# A helical minibinder against a Bacteroides DUF1016 protein

This site on a DUF1016 family protein from Bacteroides poses a problem of mixed chemistry. Two helices and their adjoining loops present glycines and exposed backbone, a few hydrophobic side chains, and charges of both signs. A binder has to cover the nonpolar surface while compensating the polar groups from which it displaces water.

Target sequence: MNMPDNCRYVSRKLRIGICDDPDPAKNPAYLAEFDETQWIGIIENPRTKNIGFYAIDHYLRFKKNQRQCDGLLHYENKLIFVELKDRQATGWLGDGCKQLIATIMYFKENSSLKNFNVVTACICNKQRPFFHSNYSASVQEFKDITGVKLQVQQVINIE

Starting minibinder, 82 residues: ETELEKMMKKIFKTIKKIVKLLLKNGVSIETLRKMGKKLYKKGKKKAGDDKEARLIVAEVYDGFLEYADKKEEEQEEEEKKQ

In silico complex, binder last:
Amino acid sequence: MNMPDNCRYVSRKLRIGICDDPDPAKNPAYLAEFDETQWIGIIENPRTKNIGFYAIDHYLRFKKNQRQCDGLLHYENKLIFVELKDRQATGWLGDGCKQLIATIMYFKENSSLKNFNVVTACICNKQRPFFHSNYSASVQEFKDITGVKLQVQQVINIE
Amino acid sequence: ETELEKMMKKIFKTIKKIVKLLLKNGVSIETLRKMGKKLYKKGKKKAGDDKEARLIVAEVYDGFLEYADKKEEEQEEEEKKQ
């Protein structure tokens, strides 16, 4: 997959939001540069790299009943699978992991990951913004299943 | 709300009840952590190659540790007020 030619959104801003519309709108995820109160995920981009974002609905729109994450971030030769949550209730982490796993396995089966030197995943939960060491068993299990490192935090750091 | 979220809510409600009862009967938070780790290892072994079960076991253990940490903080705050 060539992300620059297929990116839905592009930004070089220092801070960029990743948004999802609340029910019932159900619009695909998107990047935002204003109104930080609506941001579910936060991209910190101190070196102003060119960030591409691809909403999975635009890529996998023809697949019915398939679990999928909300989007993909791309910069340089790096790819980050992104799941957005806005929940306090328990079970959000396991649910997010299932959506990311399904998407990652789809890309692996189609040999779409070979062209990236770093592939990671992130679950951003607006209501649980901080990293906690308490996710360590879930993060390890995700890695064992996918071979991909998972981060569970609202902030995605671009380096 | 998903089926997984419903199941996790029930599991954690039960876990919190058990932890509160054991603390009330003098079981230390350190002992609870040891019991939780032992149950985590057993649950992981029982799940085997079932990826969904493995994720559930991991999330339950992570949530238990979060709750244990919360209870430890509450005990420390009560001691400060005396």

All structures and outcomes here come from computation, not from experiment.

In the starting model, binder helix 1 lies against target Thr90 and Gly91, and helix 2 touches target Ala137. Helix 3 runs across the site from target Ile145 to Arg128. Each design is made from the parent sequence, meaning the best one so far.

## The turn around target Ala137

With p.Asp62Glu, predicted affinity falls sharply. Binder Asp62, on helix 3, sits against target Asn134, Tyr135 and Ala137, hydrogen bonding to the backbone of Ala137 and Ser138 and to the Ser138 side chain. This resembles helix capping, in which a carboxylate satisfies the free amides at the start of a helix. The glutamate variant cannot be placed reliably. Since the charge is unchanged, the extra methylene probably spoils the geometry.

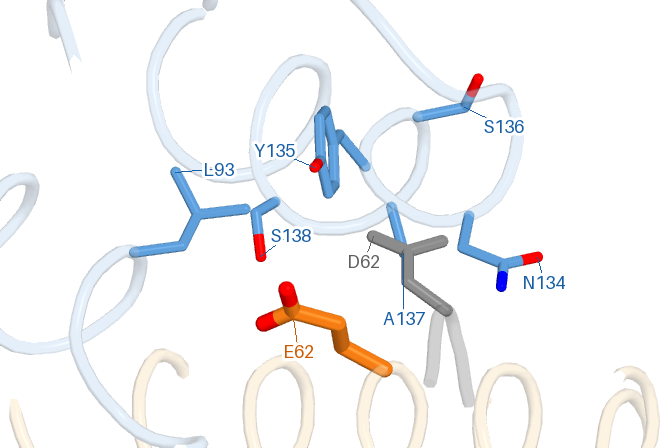
The p.Asp62Glu edit beside target Leu93 and Asn134 to Ser138, with the old side chain gray, the new one orange and target residues blue. Dashes in these pictures mark polar contacts in a single prediction; some don't hold up in repeat predictions, and the text doesn't count them.

At the same position, p.Asp62Val is predicted to be strongly deleterious. Again no dependable complex emerges. Valine is compact, but its side chain cannot accept hydrogen bonds, so the two designs together suggest that this spot needs both the polarity and the short reach of aspartate.

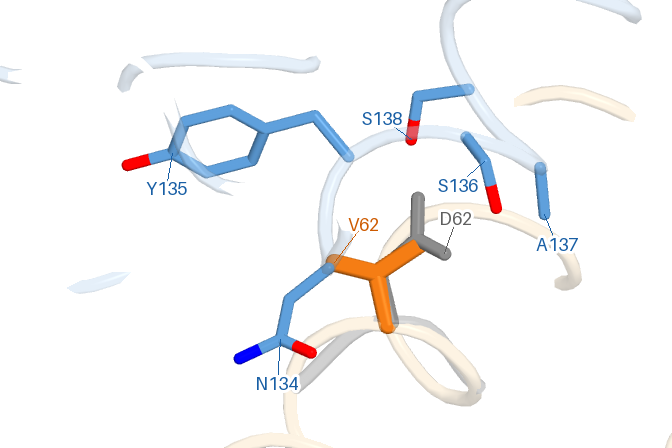
The p.Asp62Val variant laid onto the parent pose, beside target Asn134 to Ser138.

## The Thr90 loop and the periphery

The edit p.Phe12Ile makes the modelled interface deteriorate greatly. Binder Phe12 rests on target Thr90, as does the isoleucine, but binder Met8 loses its contact with Thr90 and binder Glu5 loses its packing and salt bridge with target Arg87. The larger ring may hold helix 1 in a position that the smaller, branched side chain cannot maintain.

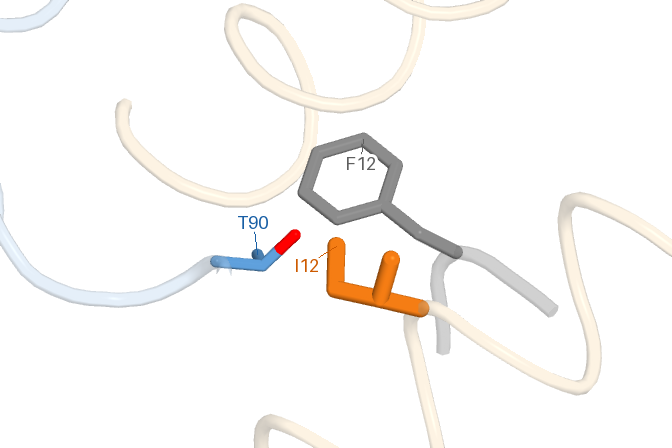
The p.Phe12Ile edit next to target Thr90.

The design with p.Lys70Phe is predicted to bind better and becomes the parent sequence. Neither side chain at this helix 3 position makes a consistent target contact. One turn away, binder Glu66 gains a hydrogen bond to target Tyr135, so the effect may be indirect, but the contacts offer no firm explanation.

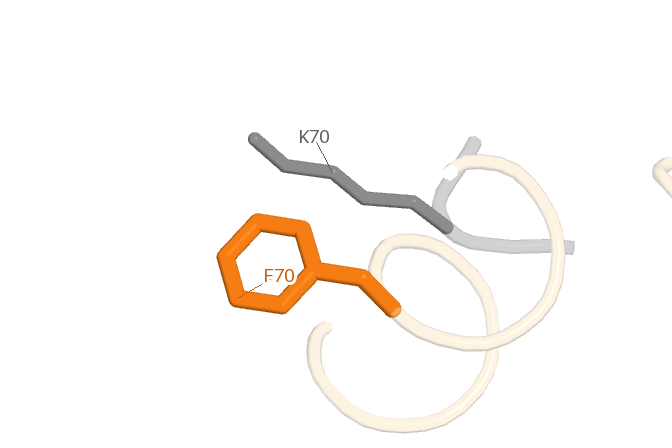
The p.Lys70Phe edit, with no target residue near enough to be drawn.

## Along the target from Arg128 to Ile145

Combining p.Tyr40Arg/p.Lys44Tyr/p.Ala58Met causes a large fall in predicted affinity. In the parent, binder Tyr40 on helix 2 and Ala58 on helix 3 both touch target Ala137, while binder Lys44 pairs with target Glu141. The variant has no trustworthy pose. Methionine may crowd a space suited to alanine, and the other edits remove an aromatic contact and a salt bridge, but their contributions cannot be separated.

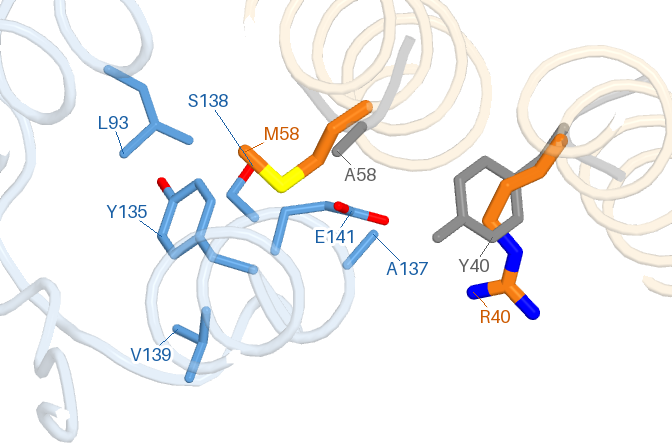
The p.Ala58Met and p.Tyr40Arg edits superimposed on the parent pose, near target Leu93, Tyr135, Ala137 and Glu141.

With p.Arg54Lys, the design is predicted to bind much worse. Binder Arg54, on helix 3, lies against target Glu141 and forms a salt bridge with it. Lysine keeps the packing but loses the bridge. Positive charge alone seems insufficient, and the reach and broad guanidinium group of arginine probably matter.

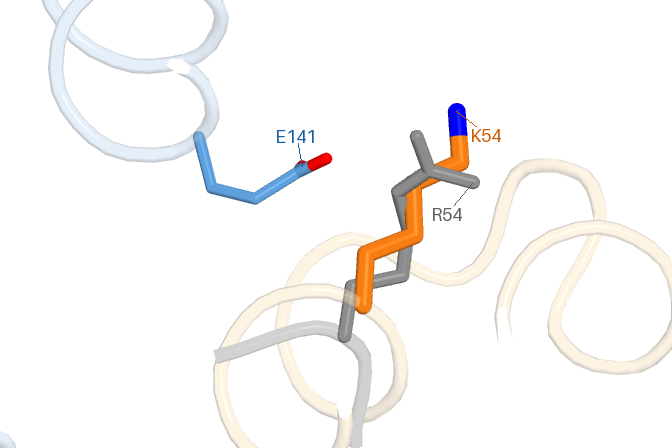
The p.Arg54Lys edit beside target Glu141.

On introducing p.Glu66Pro, the modelled interface deteriorates severely. Binder Glu66 forms a salt bridge with target Arg128, touches Ser133 and Tyr135, and hydrogen bonds to the latter. The proline variant finds no convincing placement. Besides removing the carboxylate, proline lacks the backbone amide hydrogen that a helix uses, so it probably distorts helix 3.

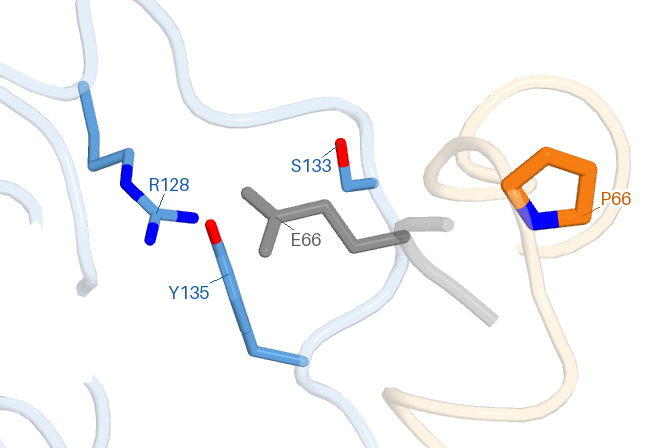
The p.Glu66Pro variant overlaid on the parent pose, with target Arg128, Ser133 and Tyr135.

The edit p.Lys51Ile is predicted to be beneficial and is carried forward. Both side chains touch target Ile145 from the start of helix 3, but isoleucine offers it a wholly nonpolar partner. Packing also appears between binder Arg54 and target Ile145, binder Leu55 and target Cys97, and binder Leu4 and target Asp95. Binder Glu5 is no longer close to the like charge of Asp95, although binder Glu66 gives up its hydrogen bond to target Tyr135. A better hydrophobic match plausibly helps seat the whole binder.

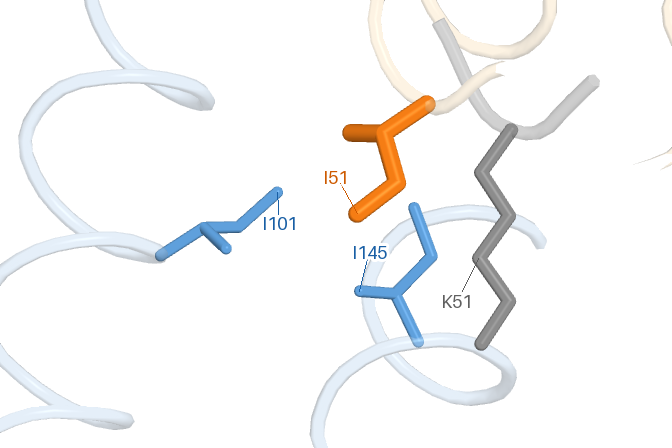
The p.Lys51Ile edit with target Ile101 and Ile145.

For p.Glu66Asn, predicted affinity is essentially unchanged, and the parent sequence stays. The salt bridge to target Arg128 is replaced by contacts with Ser133 and Asn134 and a hydrogen bond to the Asn134 backbone. Elsewhere, binder Glu59 loses a hydrogen bond to the backbone of target Leu93. The gains and losses appear to balance, suggesting that the Arg128 bridge is replaceable.

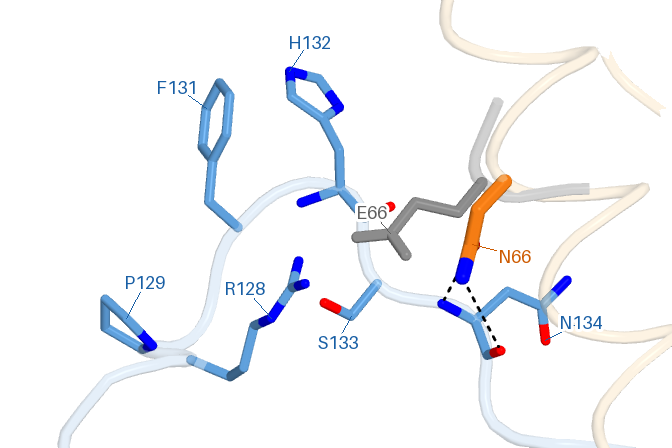
The p.Glu66Asn edit along the target loop that includes Arg128, Ser133 and Asn134.

## Helix 1 opposite target Arg87 and Asp95

The combination p.Leu4His/p.Lys9Arg/p.Ala58Ile is predicted to bind far worse. Binder His4 retains leucine's contact with target Asp95 and adds a hydrogen bond to Lys98, whereas binder position 9 loses its backbone hydrogen bond to target Thr90. Binder Ile58 reaches target Glu141 as well as Ala137 and Ser138.

Elsewhere, binder Tyr40, Arg54 and Leu55 lose their packing with target Ala137, Ile145 and Cys97 respectively, and binder Glu5 again approaches target Asp95. New contacts, including a salt bridge from binder Glu52 to target Arg67, do not compensate. Bulk at position 58 may lift its neighbours off the target, though no edit is tested alone.

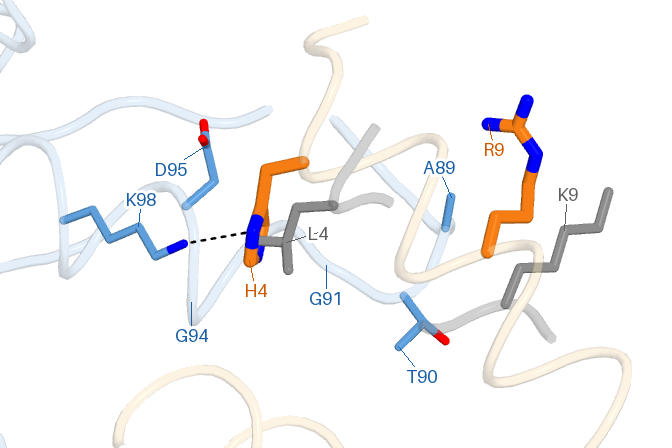
The p.Leu4His and p.Lys9Arg edits near target Thr90, Gly91, Asp95 and Lys98.

With p.Glu5Asp, predicted affinity falls. The shorter acid keeps the salt bridge to target Arg87 but no longer touches Gly91, and binder Leu4 loses contact with target Asp95. The cost appears to lie in packing.

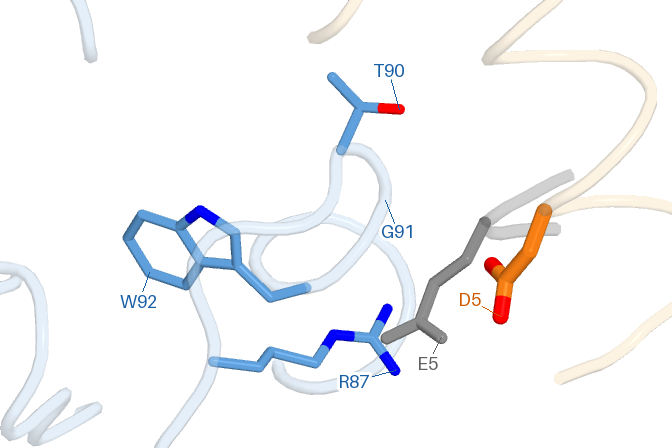
The p.Glu5Asp edit beside target Arg87, Thr90, Gly91 and Trp92.

The edit p.Glu5Gln is predicted to be neutral and is not retained. Glutamine gives up the salt bridge and only grazes target Arg87, Thr90, Gly91 and Asp95. Taken with the aspartate result, this suggests that length matters more than charge here, perhaps because an acid at binder position 5 has both Arg87 and Asp95 nearby.

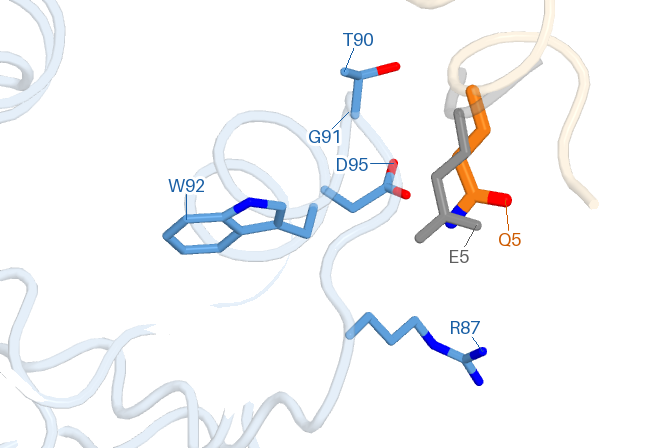
The p.Glu5Gln edit among target Arg87, Thr90, Gly91 and Asp95.

## Across the two target helices

Under p.Lys44Tyr alone, the modelled interface deteriorates. In the current parent, binder Lys44 merely brushes target Glu141, and tyrosine makes similarly faint contact with Glu141 and Asp144. Binder Leu55 gains target Ile145 but loses Cys97, while binder Arg54 loses Ile145 and binder Glu5 loses target Gly91. These shifts, or the removal of a positive charge near two acids, could account for the result.

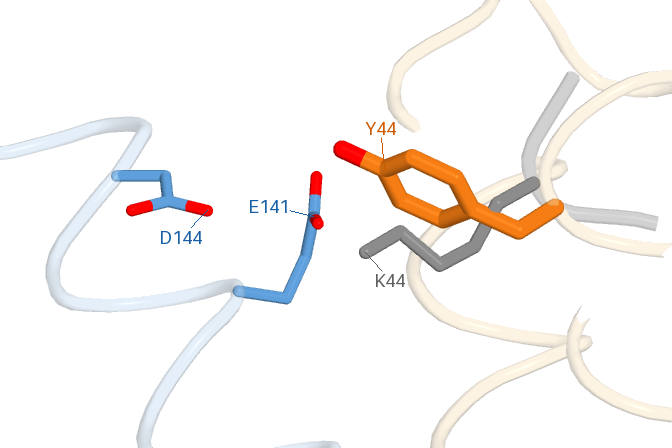
The p.Lys44Tyr edit facing target Glu141 and Asp144.

The set p.Met8Gln/p.Leu55His/p.Glu66Ala is predicted to be highly deleterious. In the parent, binder Met8 covers target Thr90 and Gly91, binder Leu55 nestles against target Cys97, Lys98 and Ile101, and binder Glu66 pairs with target Arg128. The variant's placement is too uncertain to assign contacts. Making two hydrophobic contacts more polar is a plausible cause, but no single edit can be blamed.

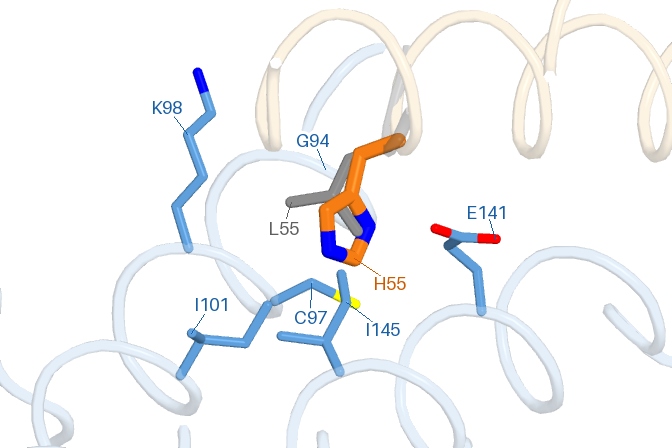
The p.Leu55His edit among target Cys97, Lys98, Ile101, Glu141 and Ile145.

With p.Leu4Tyr/p.Lys16Leu/p.Glu66Asn, predicted affinity rises, and all three edits enter the parent sequence. Where binder Leu4 touches only target Asp95, tyrosine spreads over Gly91, Gly94, Asp95 and Lys98. Glycines leave a helix surface open, which can suit a flat ring. Binder position 16 has no persistent target contact before or after, and binder Asn66 exchanges the Arg128 bridge for packing on target Asn134 and a hydrogen bond to its backbone.

Binder Thr2 also gains packing and a hydrogen bond with target Asp95, although binder Glu5 moves near that acid again. Binder Ala58 loses contact with target Ser138, and binder Glu59 loses its hydrogen bond to target Leu93. Because p.Glu66Asn alone is neutral, the gain probably involves the other edits. Tyr4 is the most visible candidate, but a contribution from Leu16 cannot be excluded.

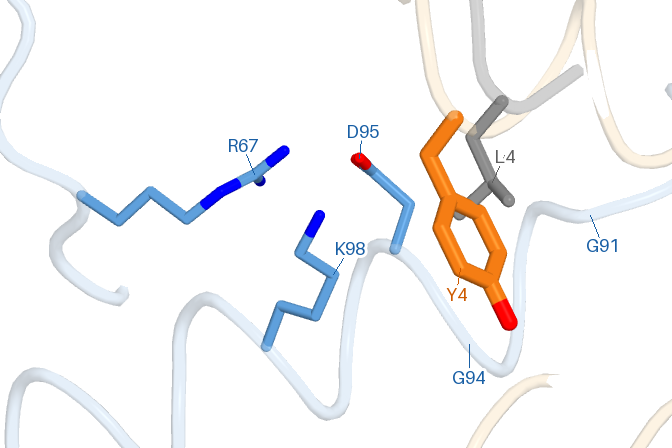
The p.Leu4Tyr edit with target Arg67, Gly91, Gly94, Asp95 and Lys98.

The design carrying p.Lys44Tyr/p.Ile51Gly/p.Glu52Pro is predicted to bind much worse. It yields no reliable complex. The edits remove the binder Ile51 side chain from target Ile145 and the binder Glu52 salt bridge to target Lys98, and they include the tyrosine near target Glu141 that is already unfavorable alone. Adjacent glycine and proline probably also destabilize the start of helix 3, though the individual effects are unresolved.

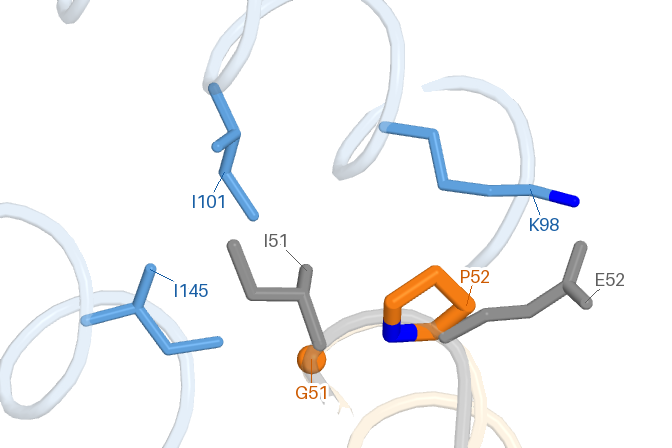
The p.Ile51Gly and p.Glu52Pro edits laid onto the parent pose, near target Lys98, Ile101 and Ile145.

## The interface as a whole

The best design carries p.Leu4Tyr/p.Lys16Leu/p.Lys51Ile/p.Glu66Asn/p.Lys70Phe. Its interface is modelled with confidence, and it is predicted to bind far better than the starting design.

Final sequence: ETEYEKMMKKIFKTILKIVKLLLKNGVSIETLRKMGKKLYKKGKKKAGDDIEARLIVAEVYDGFLNYADFKEEEQEEEEKKQ

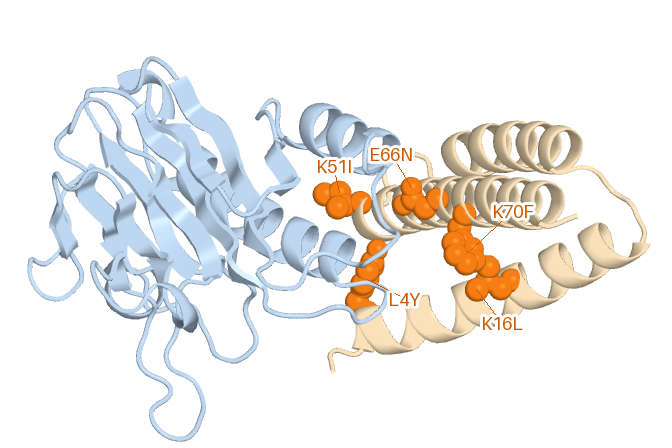
The final complex, with the target pale blue, the binder pale orange and side chains that differ from the start as orange spheres.

The predictions favor a binder with two precisely matched polar residues on helix 3: aspartate at 62 for the target backbone around Ala137, and arginine at 54 for target Glu141. They also favor nonpolar packing from that helix, with isoleucine at 51 against target Ile145. Leucine at 55 and a small residue at 58 look preferable too, although that evidence comes from combined edits.

On helix 1, the models prefer phenylalanine at 12 over target Thr90 and the length of glutamate or glutamine at 5. Tyrosine at 4 and methionine at 8 are supported less directly. Binder position 66 accepts either glutamate or asparagine, and phenylalanine at 70 helps without a lasting target contact.

The predictions argue against changing the reach of binder residues 54 and 62 even when charge is conserved, against valine at 62 or tyrosine at 44, and against proline within helix 3.